The nanobody covered a mostly helical surface of the bacterial UPF0435 protein OB1527, where methionines, an alanine and a phenylalanine formed a hydrophobic patch among acidic residues. All structures and binding effects described here were computed, and none was measured.

Target sequence: MNLDQPSTENMKYILDTLAEELQIVNRSIMEVEDYNLDKYEDLKMMYEMVKTKGQLSALEKQAFIQELSSIRK

Starting nanobody sequence: EVQLLESGGGEVQPGGSLRLSCAASGFHIILVPMSWYRQAPGKQREWVSTIRFDDSTDYAESVKGRFTISRDNAKNTLYLQMSSLRAEDTAVYYCATGGPGRLRYQSEEPEYWGQGTLVTVKP

Here is the predicted structure of the unmutated complex.
């Protein structure tokens, strides 16, 4: 997947992947319009951390969800 | 509110050991690099050690093999196990981090610092 360029489509892909990996049931916090594109690199870094780690503990999932909340509009 | 609180400092003989703790609140330490720094009297603050999300660790050459950084993510607490202490290790020790919401900027100077805990190694 080529995520090198910030875009709304790439950001949506990142958020959808994070929602799946973090097992987020209420997807209302994963709407692409709730994040500024200037946060793209921050979201991309979280995506890479999650993909590199693979299996996430419950504590890790909770911490990533809190991090998403901290960068959301 | 991000807060860092160090404890465990004290006086020790050369060759002795101490374990420092840093209790964190207001964020989860698991995601962000967590570091120890120290400042000896009359000297600039210097980096000591860092532990990261993937559990990788790095140490300043002056402490490598004698100090061990670790953490207990469930207790949200960072540790520094110090062994084979020398007079030159006398310093105020600080825990520090860039904190939440700045994951990609964690290689820069830490934004959040504790108050410090004094370690004195007797001559």
């Amino acid at each position: 997947m080529n995520l090198d360029q910030p875009s709304t489509e790439n950001m949506k892909y990142i958020l959808d992947t994070l929602a799946e990996e973090l097992q987020i049931v209420n997807r209302s916090i994963m709407e692409v319009e709730d994040y500024n594109l200037d946060k793209y690199e921050d979201l991309k870094m979280m995506y890479e951390m999650v993909k590199t780690k693979g299996q996430l503990s419950a504590l890790e999932k909770q911490a990533f969800i809190q991090e998403l909340s901290s960068i959301r509009k | 509110e991000v807060q860092l609180l160090e404890s465990g400092g004290g006086e020790v003989q050369p060759g002795g050991s101490l374990r420092l703790s840093c209790a964190a609140s207001g964020f989860h330490i698991i995601l962000v690099p967590m570091s120890w720094y120290r400042q000896a009297p009359g000297k600039q603050r210097e980096w000591v050690s860092t532990i990261r999300f993937d559990d990788s660790t790095d140490y300043a050459e002056s402490v490598k093999g004698r100090f061990t950084i670790s953490r207990d993510n469930a207790k949200n607490t960072l540790y520094l196990q110090m062994s084979s202490l020398r007079a030159e290790d006398t310093a105020v020790y600080y825990c520090a981090t860039g904190g939440p919401g700045r994951l990609r900027y964690q290689s820069e100077e830490p934004e959040y610092w504790g108050q410090g805990t004094l370690v004195t190694v007797k001559p």

Numbering ran sequentially along each chain. In the binder's CDR1, His28 hydrogen-bonded to target Gln66, Ile30 lay against target Glu60, and Leu31 against target Ala63, Phe64 and Glu67. Phe53 of CDR2 covered target Met49, Lys53, Glu60 and Phe64. In CDR3, Leu103 met target Met46, Met49 and Glu67, and Arg104 formed a salt bridge with target Asp42. All substitutions were in the binder.

Step 1 put asparagine in place of His28, lysine in place of Pro100 and proline in place of Arg102. Predicted affinity was higher, and this became the running best. Asn28 kept the hydrogen bond to target Gln66 and added one to the Ala63 backbone. Pro102 rested on target Glu41 and Asp42, whereas the arginine had only grazed Glu67, and Lys100 made no lasting contact. The pose shifted: binder Arg104 gained a salt bridge to target Glu67 and binder Tyr105 settled on target Met45 and Met49, while binder Gly101 and Leu103 lost contacts. This rearrangement may explain the gain, but no single substitution could be credited.

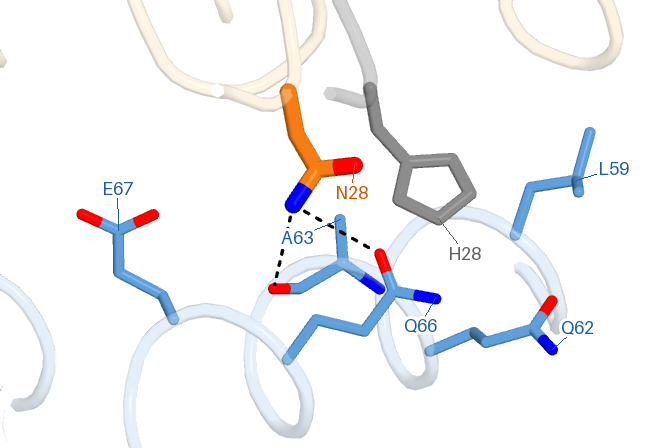
Asparagine (orange) in place of His28 (gray), near target Ala63, Gln66 and Glu67 (blue). In every panel, a dashed line is a polar contact in that particular model; the discussion ignores those that don't recur across predictions.

Step 2 tried threonine in place of Ile30 and histidine in place of both Arg104 and Tyr105. This was predicted to be severely damaging. No reliable pose emerged, so the new contacts were unknown. Histidine, short and mostly neutral, probably could not reproduce arginine's bridges to target Asp42 and Glu67.

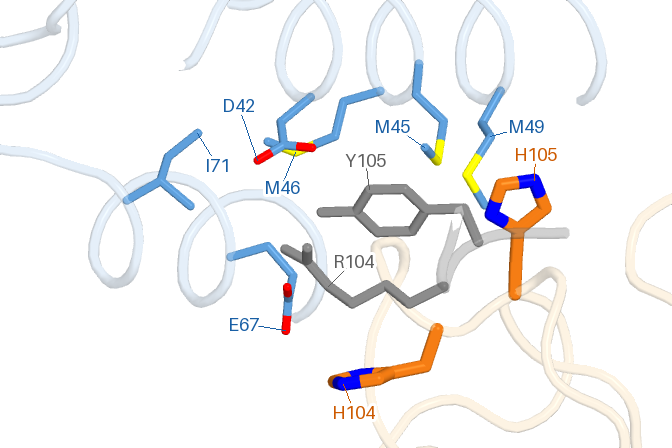
Histidines in place of Arg104 and Tyr105, near target Asp42 and Glu67.

Step 3 introduced serine in place of Gly101, tyrosine in place of Arg104 and asparagine in place of Tyr105. Predicted affinity was far lower. The binder could not be placed with confidence, perhaps because it had lost both a positive charge and the ring covering the target's methionines.

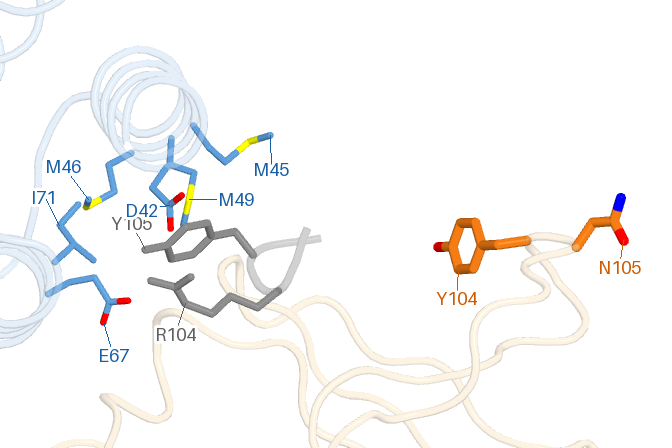
Binder Tyr104 and Asn105 overlaid on the earlier pose, near target Asp42, Met45 and Glu67.

In step 4, glycine in place of Asn28, valine in place of Ile30 and glutamate in place of Tyr105 were predicted to diminish binding greatly. The pose was uncertain, but glutamate would plausibly be repelled by target Asp42 and Glu67, and glycine offered no side-chain hydrogen bonds.

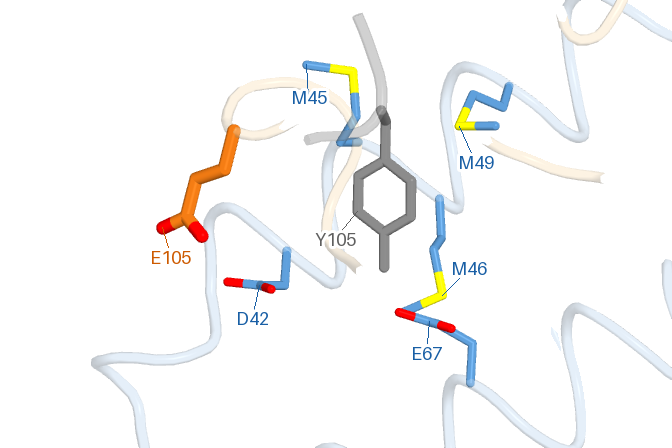
Binder Glu105 overlaid on the earlier pose, near target Asp42 and Glu67.

Step 5 put tyrosine in place of both Asn28 and Ile30, and phenylalanine in place of Gly101. Predicted affinity was much lower, with no dependable pose. Three added rings may have crowded the interface.

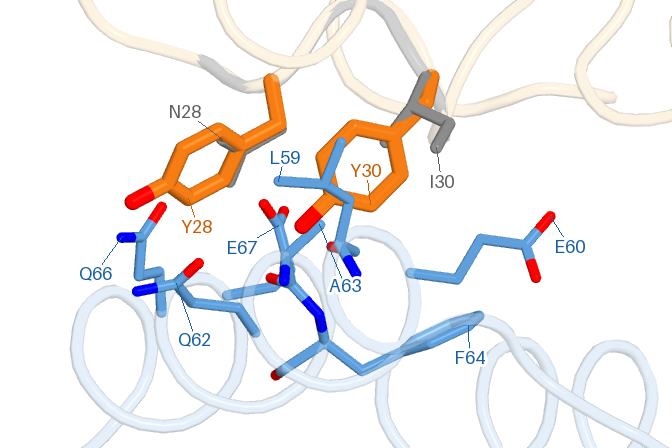
Binder Tyr28 and Tyr30 overlaid on the earlier pose, near target Glu60, Ala63 and Gln66.

Step 6 combined tyrosine in place of Phe53, proline in place of Gly101 and glycine in place of Pro102. The set was predicted to be highly damaging and left the pose unresolved. A hydroxyl may have suited the patch at target Met49 and Phe64 poorly, or moving the proline may have reshaped CDR3.

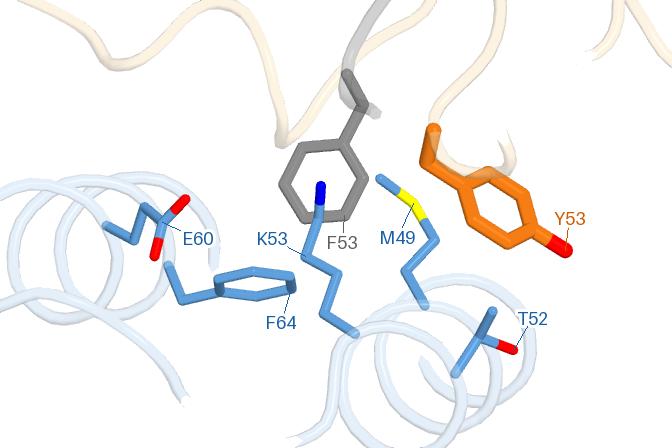
Tyrosine in place of Phe53, near target Met49, Lys53 and Phe64.

Step 7 brought glutamine in place of Leu31, alanine in place of Gly101 and phenylalanine in place of Tyr105. Predicted affinity fell sharply, and no convincing complex was found. Possible causes were a polar amide facing target Phe64 and the loss of the tyrosine's hydrogen bond to target Glu67.

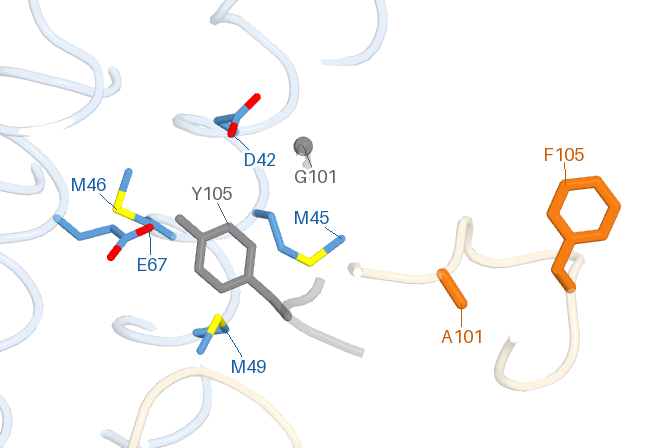
Binder Ala101 and Phe105 overlaid on the earlier pose, near target Asp42, Met49 and Glu67.

Step 8 tried phenylalanine in place of Ile29, methionine in place of Leu31 and glycine in place of Asp54. Together they were predicted to boost binding greatly, and all were carried into the running best. Met31 kept leucine's contacts and also reached target Met46. Gly54 lightly brushed target Lys53 and Glu60, where the aspartate had made no steady contact, and position 29 remained disengaged. Binder Ile30 gained target Leu59 and Ala63, while binder Asn28 moved a hydrogen bond from target Gln66 to Glu67. Methionine's flexible reach and the removal of an acid near target Glu60 may both have helped.

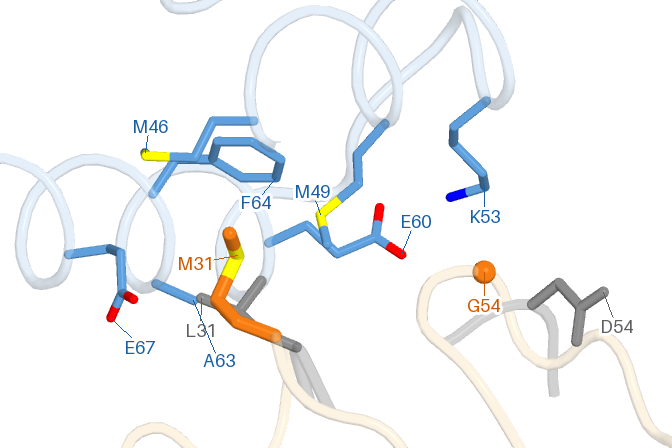
Methionine in place of Leu31 and glycine in place of Asp54, near target Met46, Glu60 and Phe64.

Step 9 put proline in place of Ile30 and tryptophan in place of both Phe53 and Tyr105. Predicted affinity was lower than for the new running best. Pro30 kept target Ala63 but lost Leu59 and Glu60. Trp53 retained phenylalanine's contacts and hydrogen-bonded to the backbone of target Met49, while Trp105 bonded to target Asp42 instead of Glu67. The lost packing may have outweighed the new bonds.

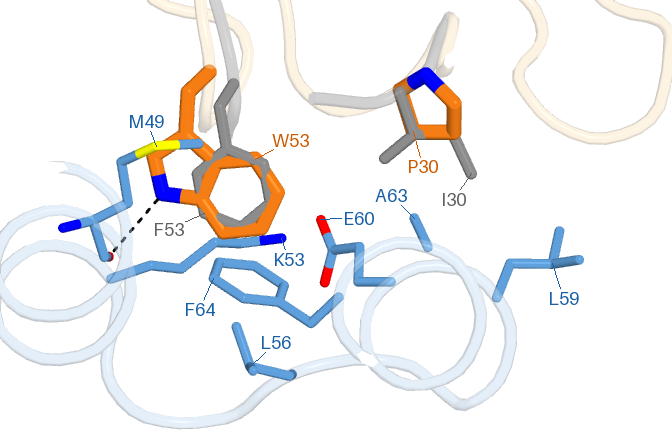
Tryptophan in place of Phe53 and proline in place of Ile30, near target Met49, Leu59 and Glu60.

In step 10, tyrosine in place of Asn28 and methionine in place of both Ile30 and Phe53 were predicted to be very damaging. No pose was trustworthy, though a flexible chain may have covered target Met49 and Phe64 less well than a flat ring.

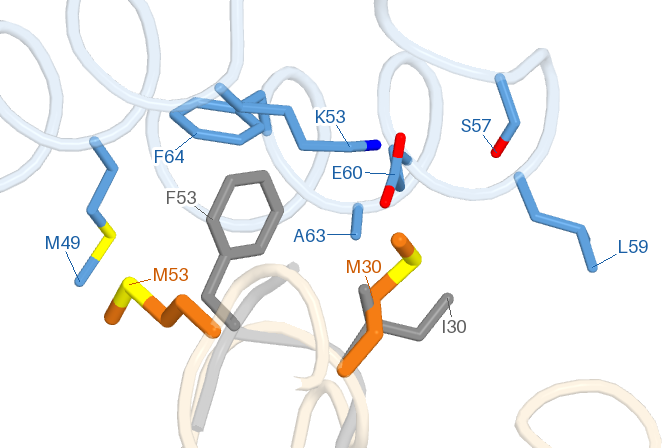
Binder Met30 and Met53 overlaid on the earlier pose, near target Met49, Glu60 and Phe64.

Step 11 introduced glutamine in place of Asn28, tyrosine in place of Arg104 and tryptophan in place of Tyr105. Predicted affinity was far lower and the placement unclear. Since Trp105 had been compatible with a defined pose in step 9, the loss of arginine's charge or the longer amide seemed likelier causes.

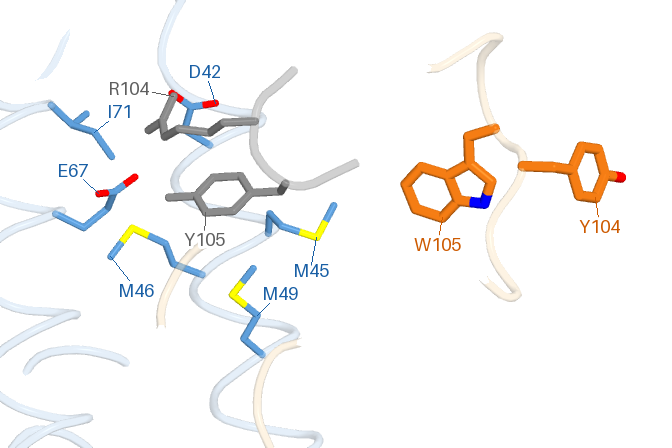
Binder Tyr104 and Trp105 overlaid on the earlier pose, near target Asp42, Met45 and Glu67.

Step 12 put alanine in place of both Gly54 and Tyr105, and glutamate in place of Pro102. This was predicted to diminish binding markedly. Ala54 packed against target Lys53, but neither Glu102 nor Ala105 held a steady contact, and binder Arg104 lost its bridge to target Glu67. The tyrosine may therefore have both covered the target's methionines and helped position the arginine.

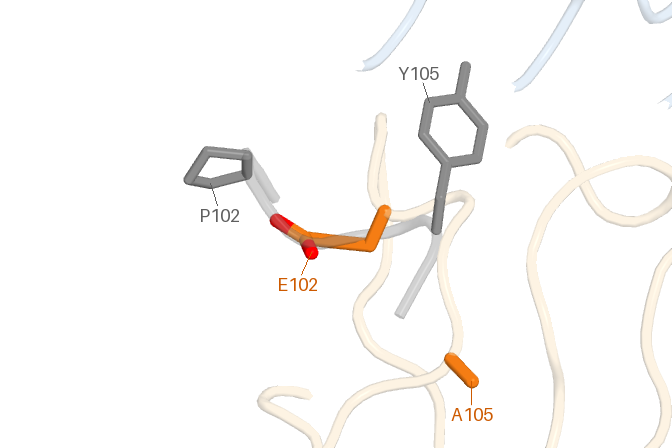
Alanine in place of Tyr105 and glutamate in place of Pro102, with the earlier binder overlaid on the new pose.

Step 13 combined arginine in place of Asn28, leucine in place of Phe53 and isoleucine in place of Tyr105. Predicted affinity dropped steeply. The lack of a credible pose suggested that hydrophobicity alone might not replace the two rings, although the arginine could also have contributed.

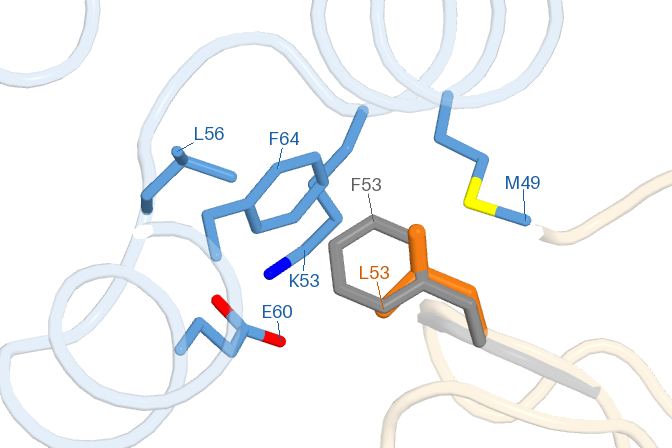
Binder Leu53 overlaid on the earlier pose, near target Met49, Leu56 and Phe64.

In step 14, tyrosine in place of Asn28, alanine in place of Gly54 and lysine in place of Tyr105 were predicted to be strongly damaging. The geometry was indeterminate. Lysine's charge, despite the target's nearby acids, apparently did not compensate for the lost ring and amide.

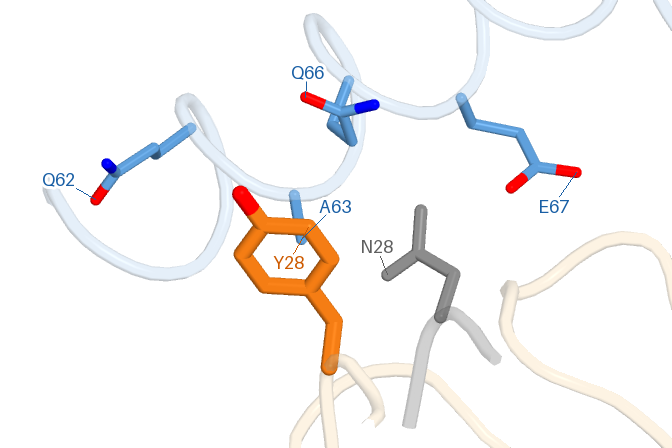
Tyrosine in place of Asn28, near target Ala63, Gln66 and Glu67.

Step 15 tried arginine in place of Asn28, asparagine in place of Pro102 and histidine in place of Arg104. Predicted affinity was much lower, without a settled pose. An arginine in CDR1 seemingly could not stand in for the one bridging target Asp42 and Glu67.

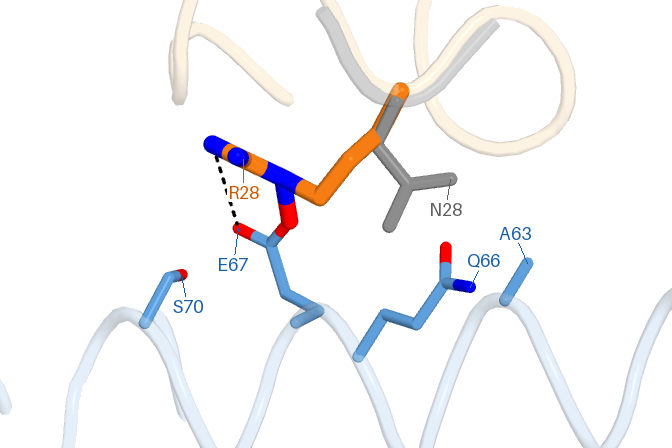
Arginine in place of Asn28, near target Gln66, Glu67 and Ser70.

Step 16 brought methionine in place of Asn28, valine in place of Phe53 and histidine in place of Arg104. These were predicted to diminish binding severely. No firm pose was obtained, plausibly because hydrogen bonding, aromatic packing and charge pairing were disturbed together.

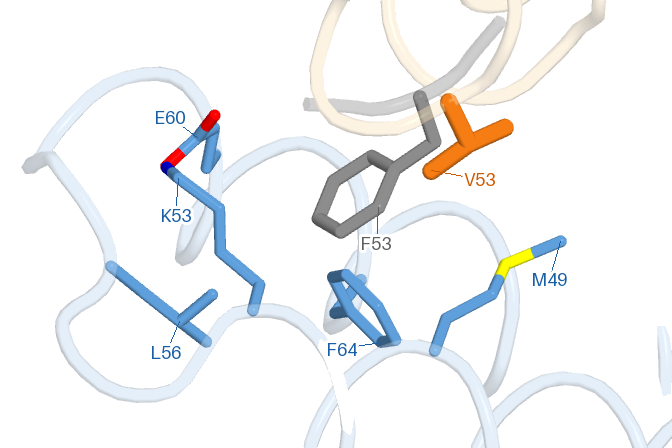
Binder Val53 overlaid on the earlier pose, near target Met49, Leu56 and Phe64.

Step 17 put serine in place of Asn28, tyrosine in place of Phe53 and tryptophan in place of Tyr105. Predicted affinity was again far lower, and there were no reliable contacts to explain it. Serine may have been too short, or the added hydroxyl unwelcome, as suspected in step 6.

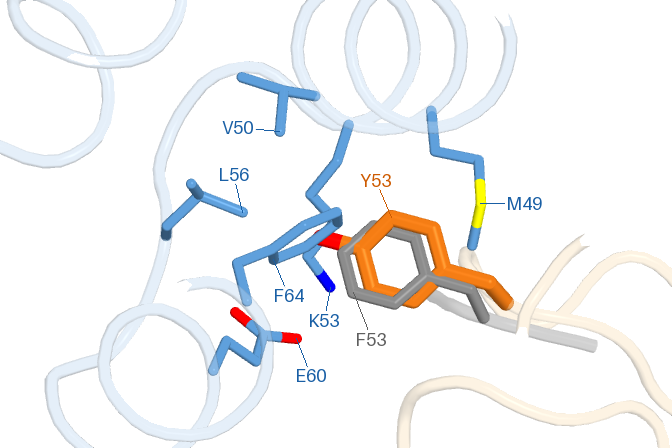
Tyrosine in place of Phe53, near target Met49, Val50 and Phe64.

The best design overall came from step 8 and carried Asn28, Phe29, Met31, Gly54, Lys100 and Pro102. Its predicted affinity was far higher than that of the start, and its interface was modelled with moderate confidence.

Final nanobody sequence: EVQLLESGGGEVQPGGSLRLSCAASGFNFIMVPMSWYRQAPGKQREWVSTIRFGDSTDYAESVKGRFTISRDNAKNTLYLQMSSLRAEDTAVYYCATGGKGPLRYQSEEPEYWGQGTLVTVKP

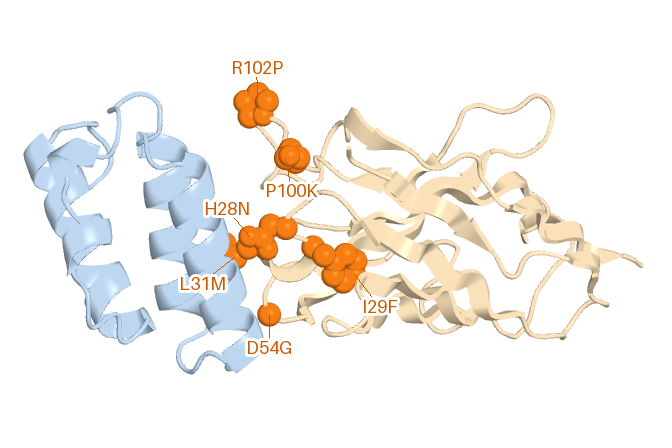
The final complex, with the target pale blue, the binder pale orange and the substituted side chains as orange spheres.

The predictions favored a binder that covered the hydrophobic patch and paired with the neighboring acids. In CDR1, this meant a compact amide at 28 bonding to target Ala63 and Glu67, isoleucine at 30 against target Leu59, and methionine at 31 reaching target Met46. CDR2 was best served by a phenyl ring at 53 over target Met49, Leu56 and Phe64, followed by glycine. In CDR3, the preference was for arginine at 104 bridging target Asp42 and Glu67, and tyrosine at 105 covering target Met45 and Met49 while bonding to Glu67. Because substitutions came in threes, each preference remained an inference. The predictions disfavored designs that removed the charge at 104, put non-aromatic residues at 53 or 105, or exchanged Asn28 for a bulky side chain.